Interviewer: The target is the proteolytic domain of the Lon protease from Archaeoglobus fulgidus, and the binder is a nanobody.

Target sequence: GYEVGRVNGLAVIGESAGIVLPIIAEVTPSMSKSEGRVIATGRLQEIAREAVMNVSAIIKKYTGRDISNMDVHIQFVGTYEGVEGDSASISIATAVISAIEGIPVDQSVAMTGSLSVKGEVLPVGGVTQKIEAAIQAGLKKVIIPKDNIDDVLLDAEHEGKIEVIPVSRINEVLEHVLED

Starting nanobody: QVQLQESGGGLVQAGGSLRLSCAASGRGFRLYSMGWYRQAPGKEREFVATITEDGSTDYADSVKGRFTISRDNAKNTVYLQMNSLKPEDTAVYYCAALLTNDLSLLSREDEYDYWGQGTQVTVSS

A model of the two together, with the target as the first chain:
Amino acid sequence: GYEVGRVNGLAVIGESAGIVLPIIAEVTPSMSKSEGRVIATGRLQEIAREAVMNVSAIIKKYTGRDISNMDVHIQFVGTYEGVEGDSASISIATAVISAIEGIPVDQSVAMTGSLSVKGEVLPVGGVTQKIEAAIQAGLKKVIIPKDNIDDVLLDAEHEGKIEVIPVSRINEVLEHVLED
Amino acid sequence: QVQLQESGGGLVQAGGSLRLSCAASGRGFRLYSMGWYRQAPGKEREFVATITEDGSTDYADSVKGRFTISRDNAKNTVYLQMNSLKPEDTAVYYCAALLTNDLSLLSREDEYDYWGQGTQVTVSS
């Protein structure tokens, strides 16, 4: 279905195994203005803080909100080591925008991609393994950076099993996954 | 990816009226705030009117009281009703889309994600 503040990210663990990495964002008012915090738990909390700060301009552009006025809570669902933080940037931005706006996210879609401060979706590693993980999880669509499309090498058993959506900018991600 | 197509332009006498339409195709129209801009020959493109995804509107001072922006999300269409037209309103009119709920960005031409190809409006004296 659709859920507010929840996004199916994608990661590669160890040498070559893909996984679906759900990311949950929740926002609450900060205790006082200009003292908003990024609150994350577990082994990925530093990755979450860096990602939110790196995408703060994008969050402000799309929501009109300054994250310094709110507490942003990030949870990566599951226990993972070796997750590449940069490839979760579009997932975190989408989850936070969804949480701020109260607009649900399509849970049948997974995504991966790095994000520039100007909203460009940048290429990441492991896209074939990430797509395979989305297929194994029974998802319908996977969003990848457009510049990664030539890196996709699906074998015959995976061909046609999932819709691959190449994107070049964050608004394209939001178009595909936010409830219309 | 939203694709925008304007229509409804043409030649009209001063004091007359025209209604411009901007049909959007693609997914996500109702998430977008929409704007109208215009460009007269030899001039910079200028802001005309905006409407947010929830229907809040804003207008350039030069068109307030004469122009009305509206949207129909069921038809994926934005309209610009132009009344009491003056020769100074002669321009190519462009529809544009920006995924934001921040009104302060909607008058900034360089923030928009998508643009239409434009429709000519000519107001004769």

Where do they meet?

Designer: At a patch of helices and loops, where target Y62, L174 and L178 offer nonpolar surface among the charged K61, E101, E175 and D180. All structures here are modeled, and the effects on binding are estimates that no experiment has tested. Numbering is sequential along each chain, without an antibody scheme, and every change is in the binder.

Interviewer: Each trial is compared with the best design so far, the parent. What does G28Y do?

Designer: G28, in CDR1, hydrogen-bonds through its backbone to target D180. With tyrosine, predicted affinity decreases sharply. No reliable pose emerges, perhaps because the ring is too bulky here.

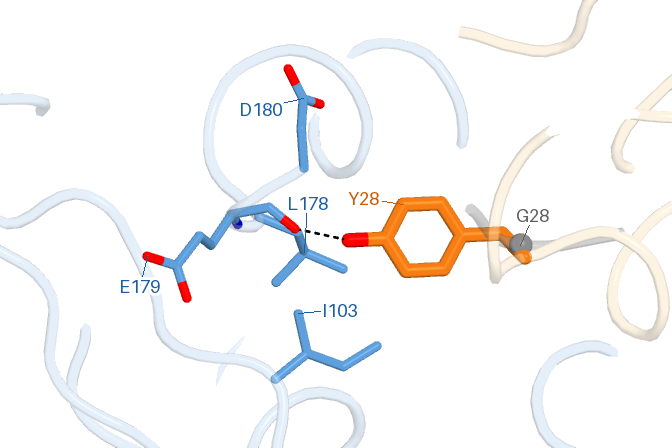
G28Y near target I103 and L178 to D180, with the old binder laid onto the new pose, the old side chain gray, the new orange and target residues blue. In every panel, a dashed line is a polar contact in that particular model; a bond that most other predictions lack is treated as absent in the text.

Interviewer: And G28L+S104D?

Designer: This replaces the same glycine and a CDR3 serine with no lasting target contact. The pair is predicted to be very damaging. The binder's placement becomes uncertain, and neither change can be blamed alone.

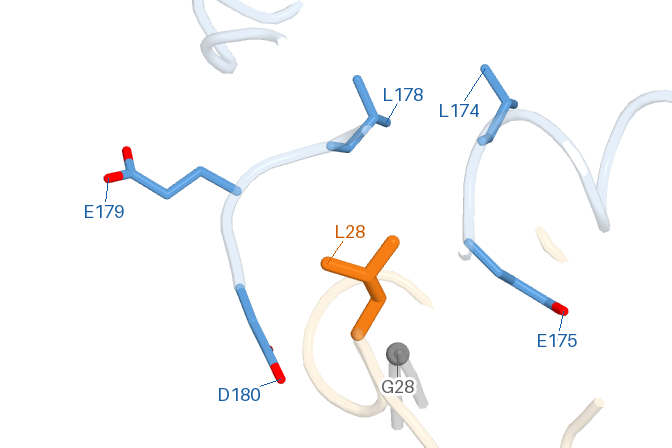
G28L with target L174, E175 and L178 to D180.

Interviewer: What about G28I?

Designer: Again the glycine bonded to target D180 goes. Predicted affinity increases, and this becomes the parent. Isoleucine keeps the backbone bond and nestles against target L174, E175 and L178, probably covering surface that glycine leaves bare. Binder L31 also reaches target I103.

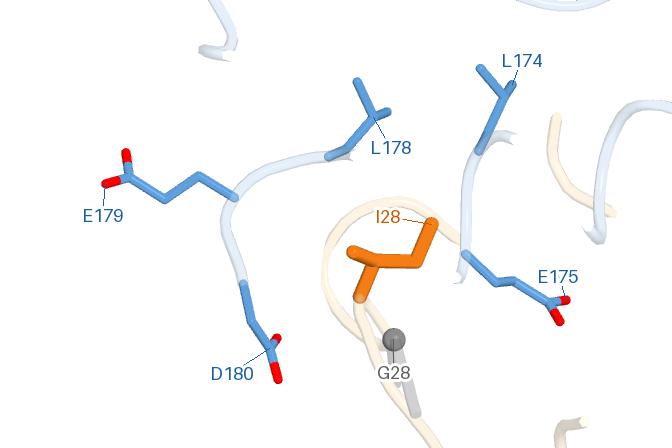
G28I with target L174, E175 and L178 to D180.

Interviewer: How does E53N fare?

Designer: E53, in CDR2, has no consistent partner on the target. Predicted affinity decreases greatly, with no dependable pose. The contacts do not explain this.

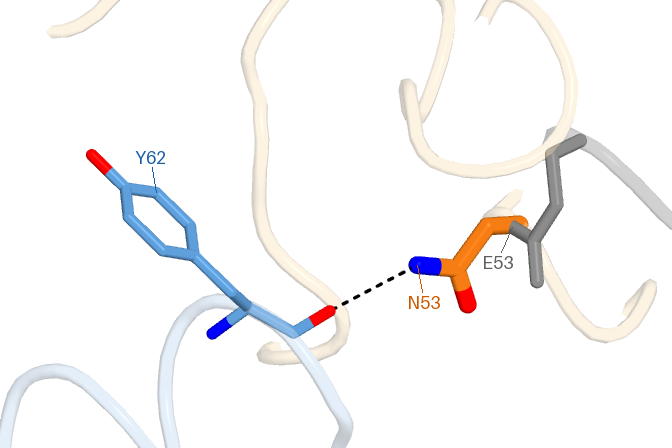
E53N with target Y62.

Interviewer: And L99F+N101F?

Designer: In CDR3, L99 rests against target Y62, N171 and L174, while N101 hydrogen-bonds to target E101 and the T63 backbone. The pair is predicted to be severely damaging, and the pose is unresolved. Added bulk or lost hydrogen bonds could be responsible.

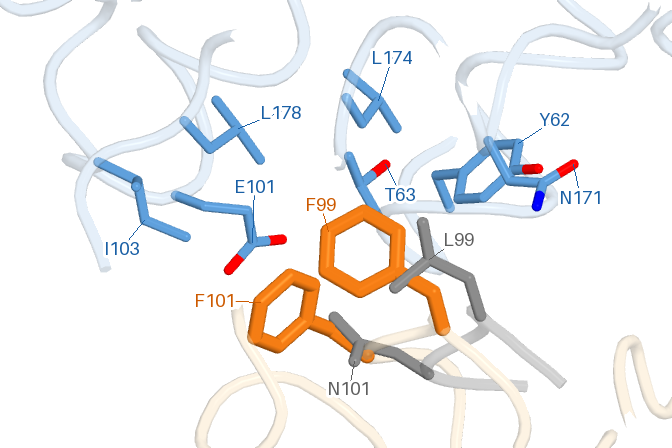
L99F+N101F with target Y62, T63, E101, N171 and L174.

Interviewer: What does N101D do?

Designer: It replaces that asparagine bonded to target T63 and E101. Predicted affinity decreases steeply, leaving no trustworthy pose. Aspartate lacks the amide's hydrogen-bond donor and may repel target E101.

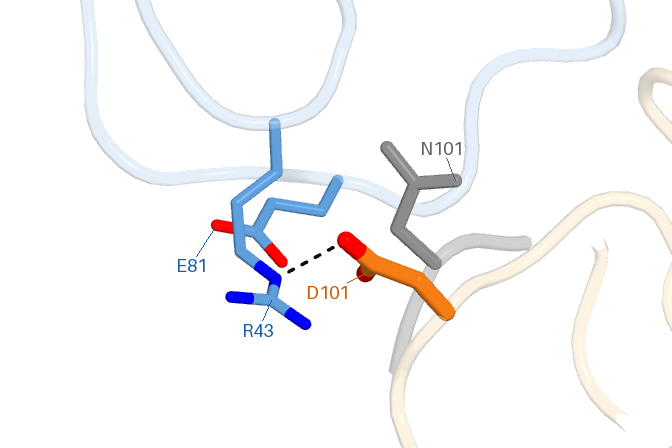
N101D with target R43 and E81, the old binder laid onto the new pose.

Interviewer: And L99F alone?

Designer: The leucine touches target Y62, N171 and L174, and replacing it is predicted to be damaging. Phenylalanine keeps Y62 and L174 but loses N171, while binder I28 loses target L174. The ring may fit less neatly.

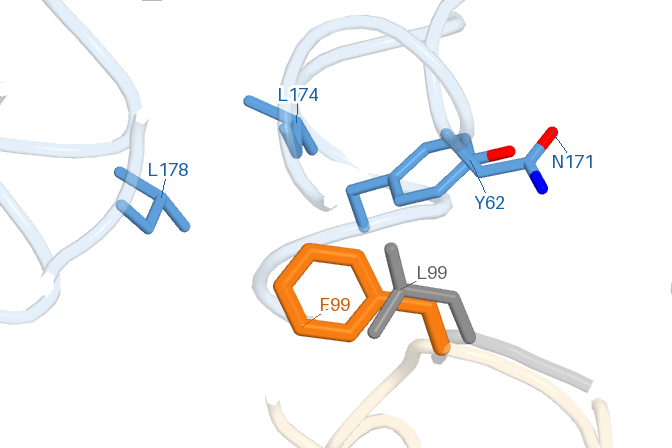
L99F with target Y62, N171, L174 and L178.

Interviewer: What about I28H+R30H?

Designer: I28 lies against target L174, E175 and L178, and R30 bonds to the target E179 backbone. Predicted affinity decreases greatly, without a credible pose. Histidine may suit the nonpolar patch poorly, but the two effects cannot be separated.

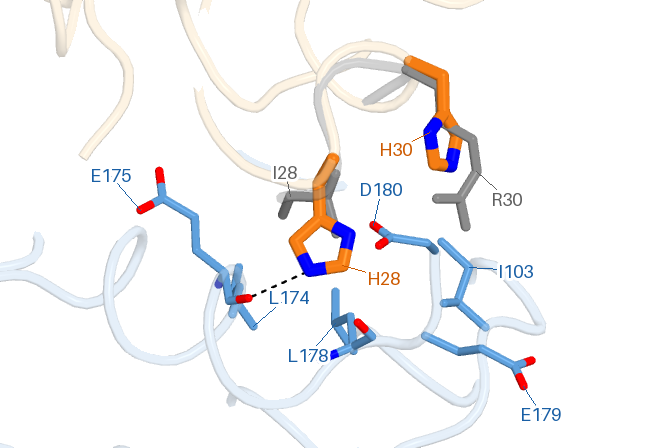
I28H+R30H with target I103, L174, E175 and L178 to D180.

Interviewer: And Y32H+D113H?

Designer: Y32 touches and hydrogen-bonds to target E175, and D113 lies against target N171. This is predicted to be highly damaging, and the binder finds no clear placement. A shorter ring at 32 might miss E175, though either change could be responsible.

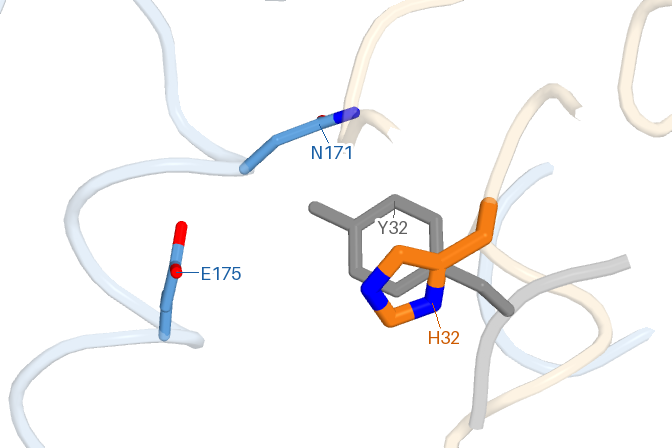
Y32H with target N171 and E175.

Interviewer: What happens with E53R?

Designer: The glutamate makes no stable contact. Arginine is predicted to be advantageous and joins G28I in the parent. It forms a salt bridge with target E101, which loses its hydrogen bond to binder N101. Since asparagine fares poorly, reach and positive charge probably matter more than simply removing an acid.

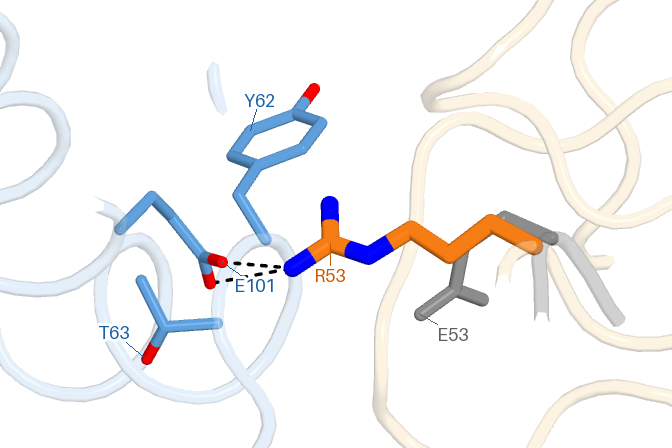
E53R with target Y62, T63 and E101.

Interviewer: And N101Y+L103P?

Designer: N101 bonds to the backbones of target K61 and T63, while binder L103 has no regular contact. Predicted affinity increases, and both changes carry forward. Tyrosine keeps the K61 backbone bond, loses the T63 bond and lies against target T63 and G64. Proline makes no lasting contact but may stiffen the loop, so either change could contribute.

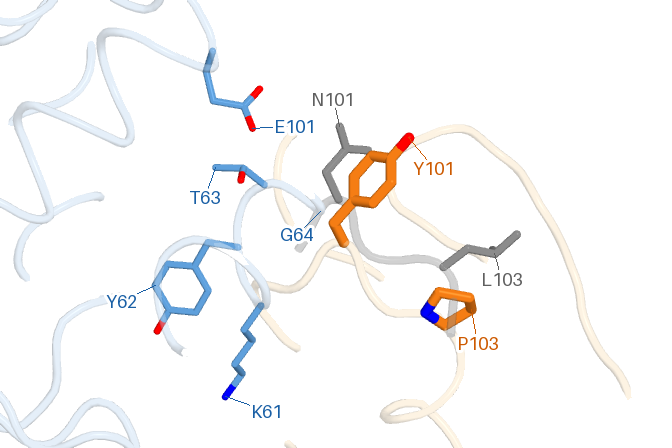
N101Y+L103P with target K61 to G64 and E101.

Interviewer: How about I28L?

Designer: I28 now touches target L174 and E175 and bonds to D180. The swap is predicted to be damaging. Leucine contacts target L174, E175 and L178 but loses the backbone bond, suggesting that isoleucine's branching positions the loop better.

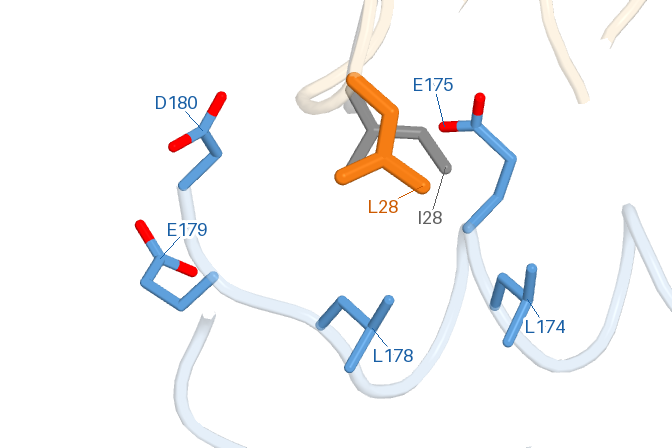
I28L with target L174, E175 and L178 to D180.

Interviewer: And L99F+Y101N?

Designer: L99 meets target Y62, N171 and L174, and Y101 covers target T63 and G64. The pair is predicted to be tolerated, with essentially no difference, so the parent stays. Phenylalanine keeps leucine's partners, and asparagine regains the T63 backbone bond, which may offset losing G64.

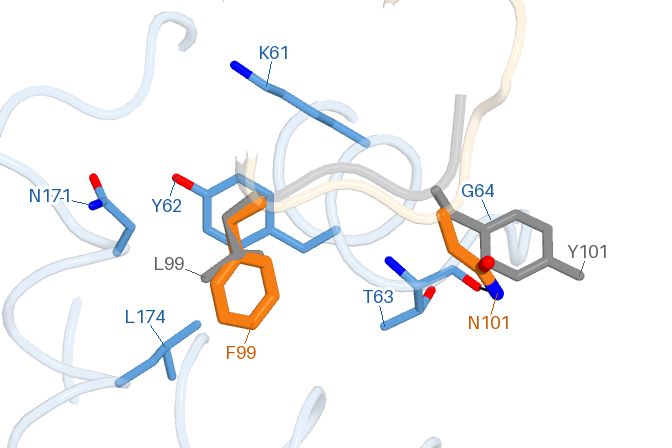
L99F+Y101N with target K61 to G64, N171 and L174.

Interviewer: What does L105Q do?

Designer: L105, in CDR3, leans on target K61. Predicted affinity decreases. Glutamine only grazes the lysine, whose hydrocarbon stem probably prefers a nonpolar neighbor.

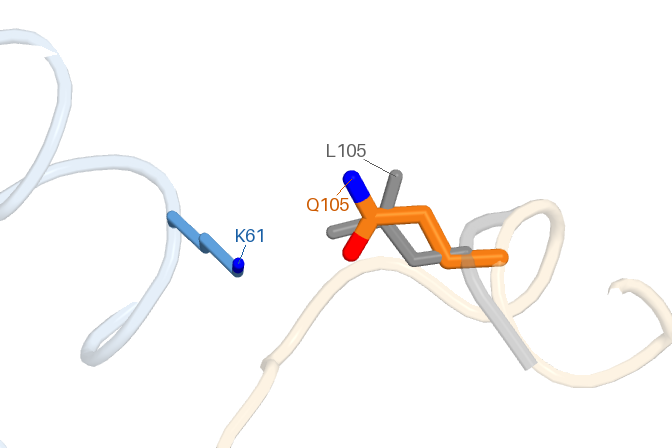
L105Q with target K61.

Interviewer: And R53N?

Designer: R53 pairs with target E101 and bonds to the target Y62 backbone. Asparagine is predicted to be very damaging. It loses both interactions and merely brushes Y62, as expected of a short, neutral side chain.

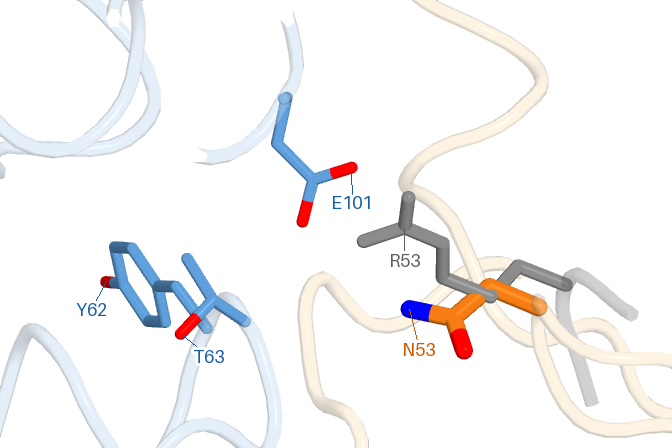
R53N with target Y62, T63 and E101.

Interviewer: What about R27L?

Designer: R27, in CDR1, bonds to the backbones of target E175 and L178 and rests on D180. Predicted affinity decreases sharply. Leucine contacts only E175, and binder I28 shifts its packing from target L174 and E175 to D180. Arginine's hydrogen bonds seem to anchor the loop.

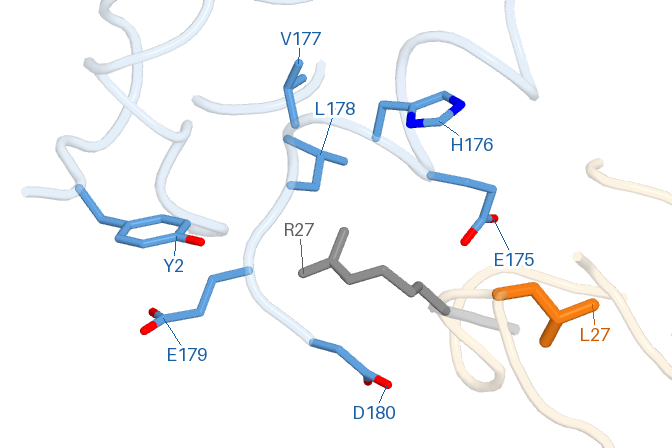
R27L with target Y2 and E175 to D180.

Interviewer: And L99F on the present parent?

Designer: L99 still touches target Y62, N171 and L174. Predicted affinity decreases. The ring keeps those partners, but binder T100 stops resting against target K61, and binder Q1 loses its bond to target E175. The tolerated L99F+Y101N shares these losses, so they do not explain the difference.

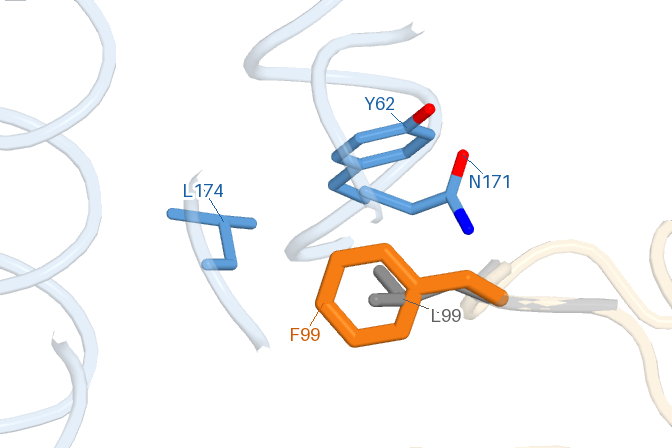
L99F with target Y62, N171 and L174.

Interviewer: How does G26H fare?

Designer: G26, in CDR1, only skims target D180. Histidine is predicted to be damaging. It gains contact with target E175, but binder R27 and I28 lose interactions with target D180. Glycine may permit a loop shape that suits its neighbors.

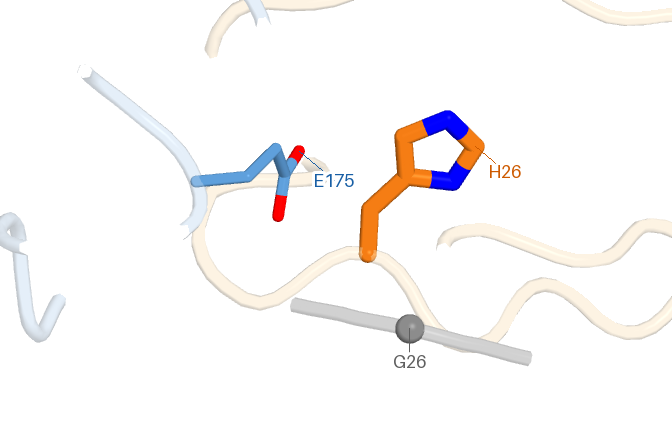
G26H with target E175.

Interviewer: Which design is best overall?

Designer: G28I+E53R+N101Y+L103P. Its predicted affinity increases greatly over the start, with moderate confidence in the modeled interface.

Its sequence: QVQLQESGGGLVQAGGSLRLSCAASGRIFRLYSMGWYRQAPGKEREFVATITRDGSTDYADSVKGRFTISRDNAKNTVYLQMNSLKPEDTAVYYCAALLTYDPSLLSREDEYDYWGQGTQVTVSS

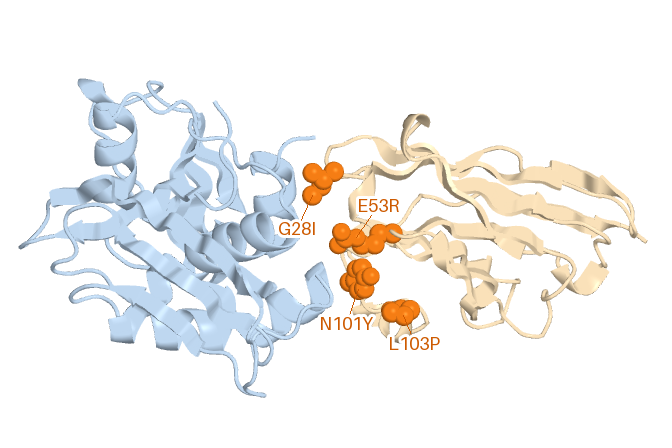
The whole final complex, with the target pale blue, the binder pale orange and side chains that differ from the start as orange spheres.

Interviewer: What does this target want from a binder?

Designer: The predictions favor aliphatic side chains of the proper shape: isoleucine at 28 against target L174 and E175, leucine at 99 against target Y62 and L174, and leucine at 105 along target K61. They also favor arginine at 27 for the target backbone at E175 and L178, and at 53 for target E101. Binder Y32 and Y114 supply hydrogen bonds to target N171 and E175. At binder position 101, tyrosine is favored together with P103, though asparagine is tolerated alongside F99.

They argue against tyrosine or leucine at 28, asparagine at 53, aspartate at 101, glutamine at 105 and phenylalanine alone at 99. They also favor keeping G26, since a new contact there appears to cost the loop more than it gains.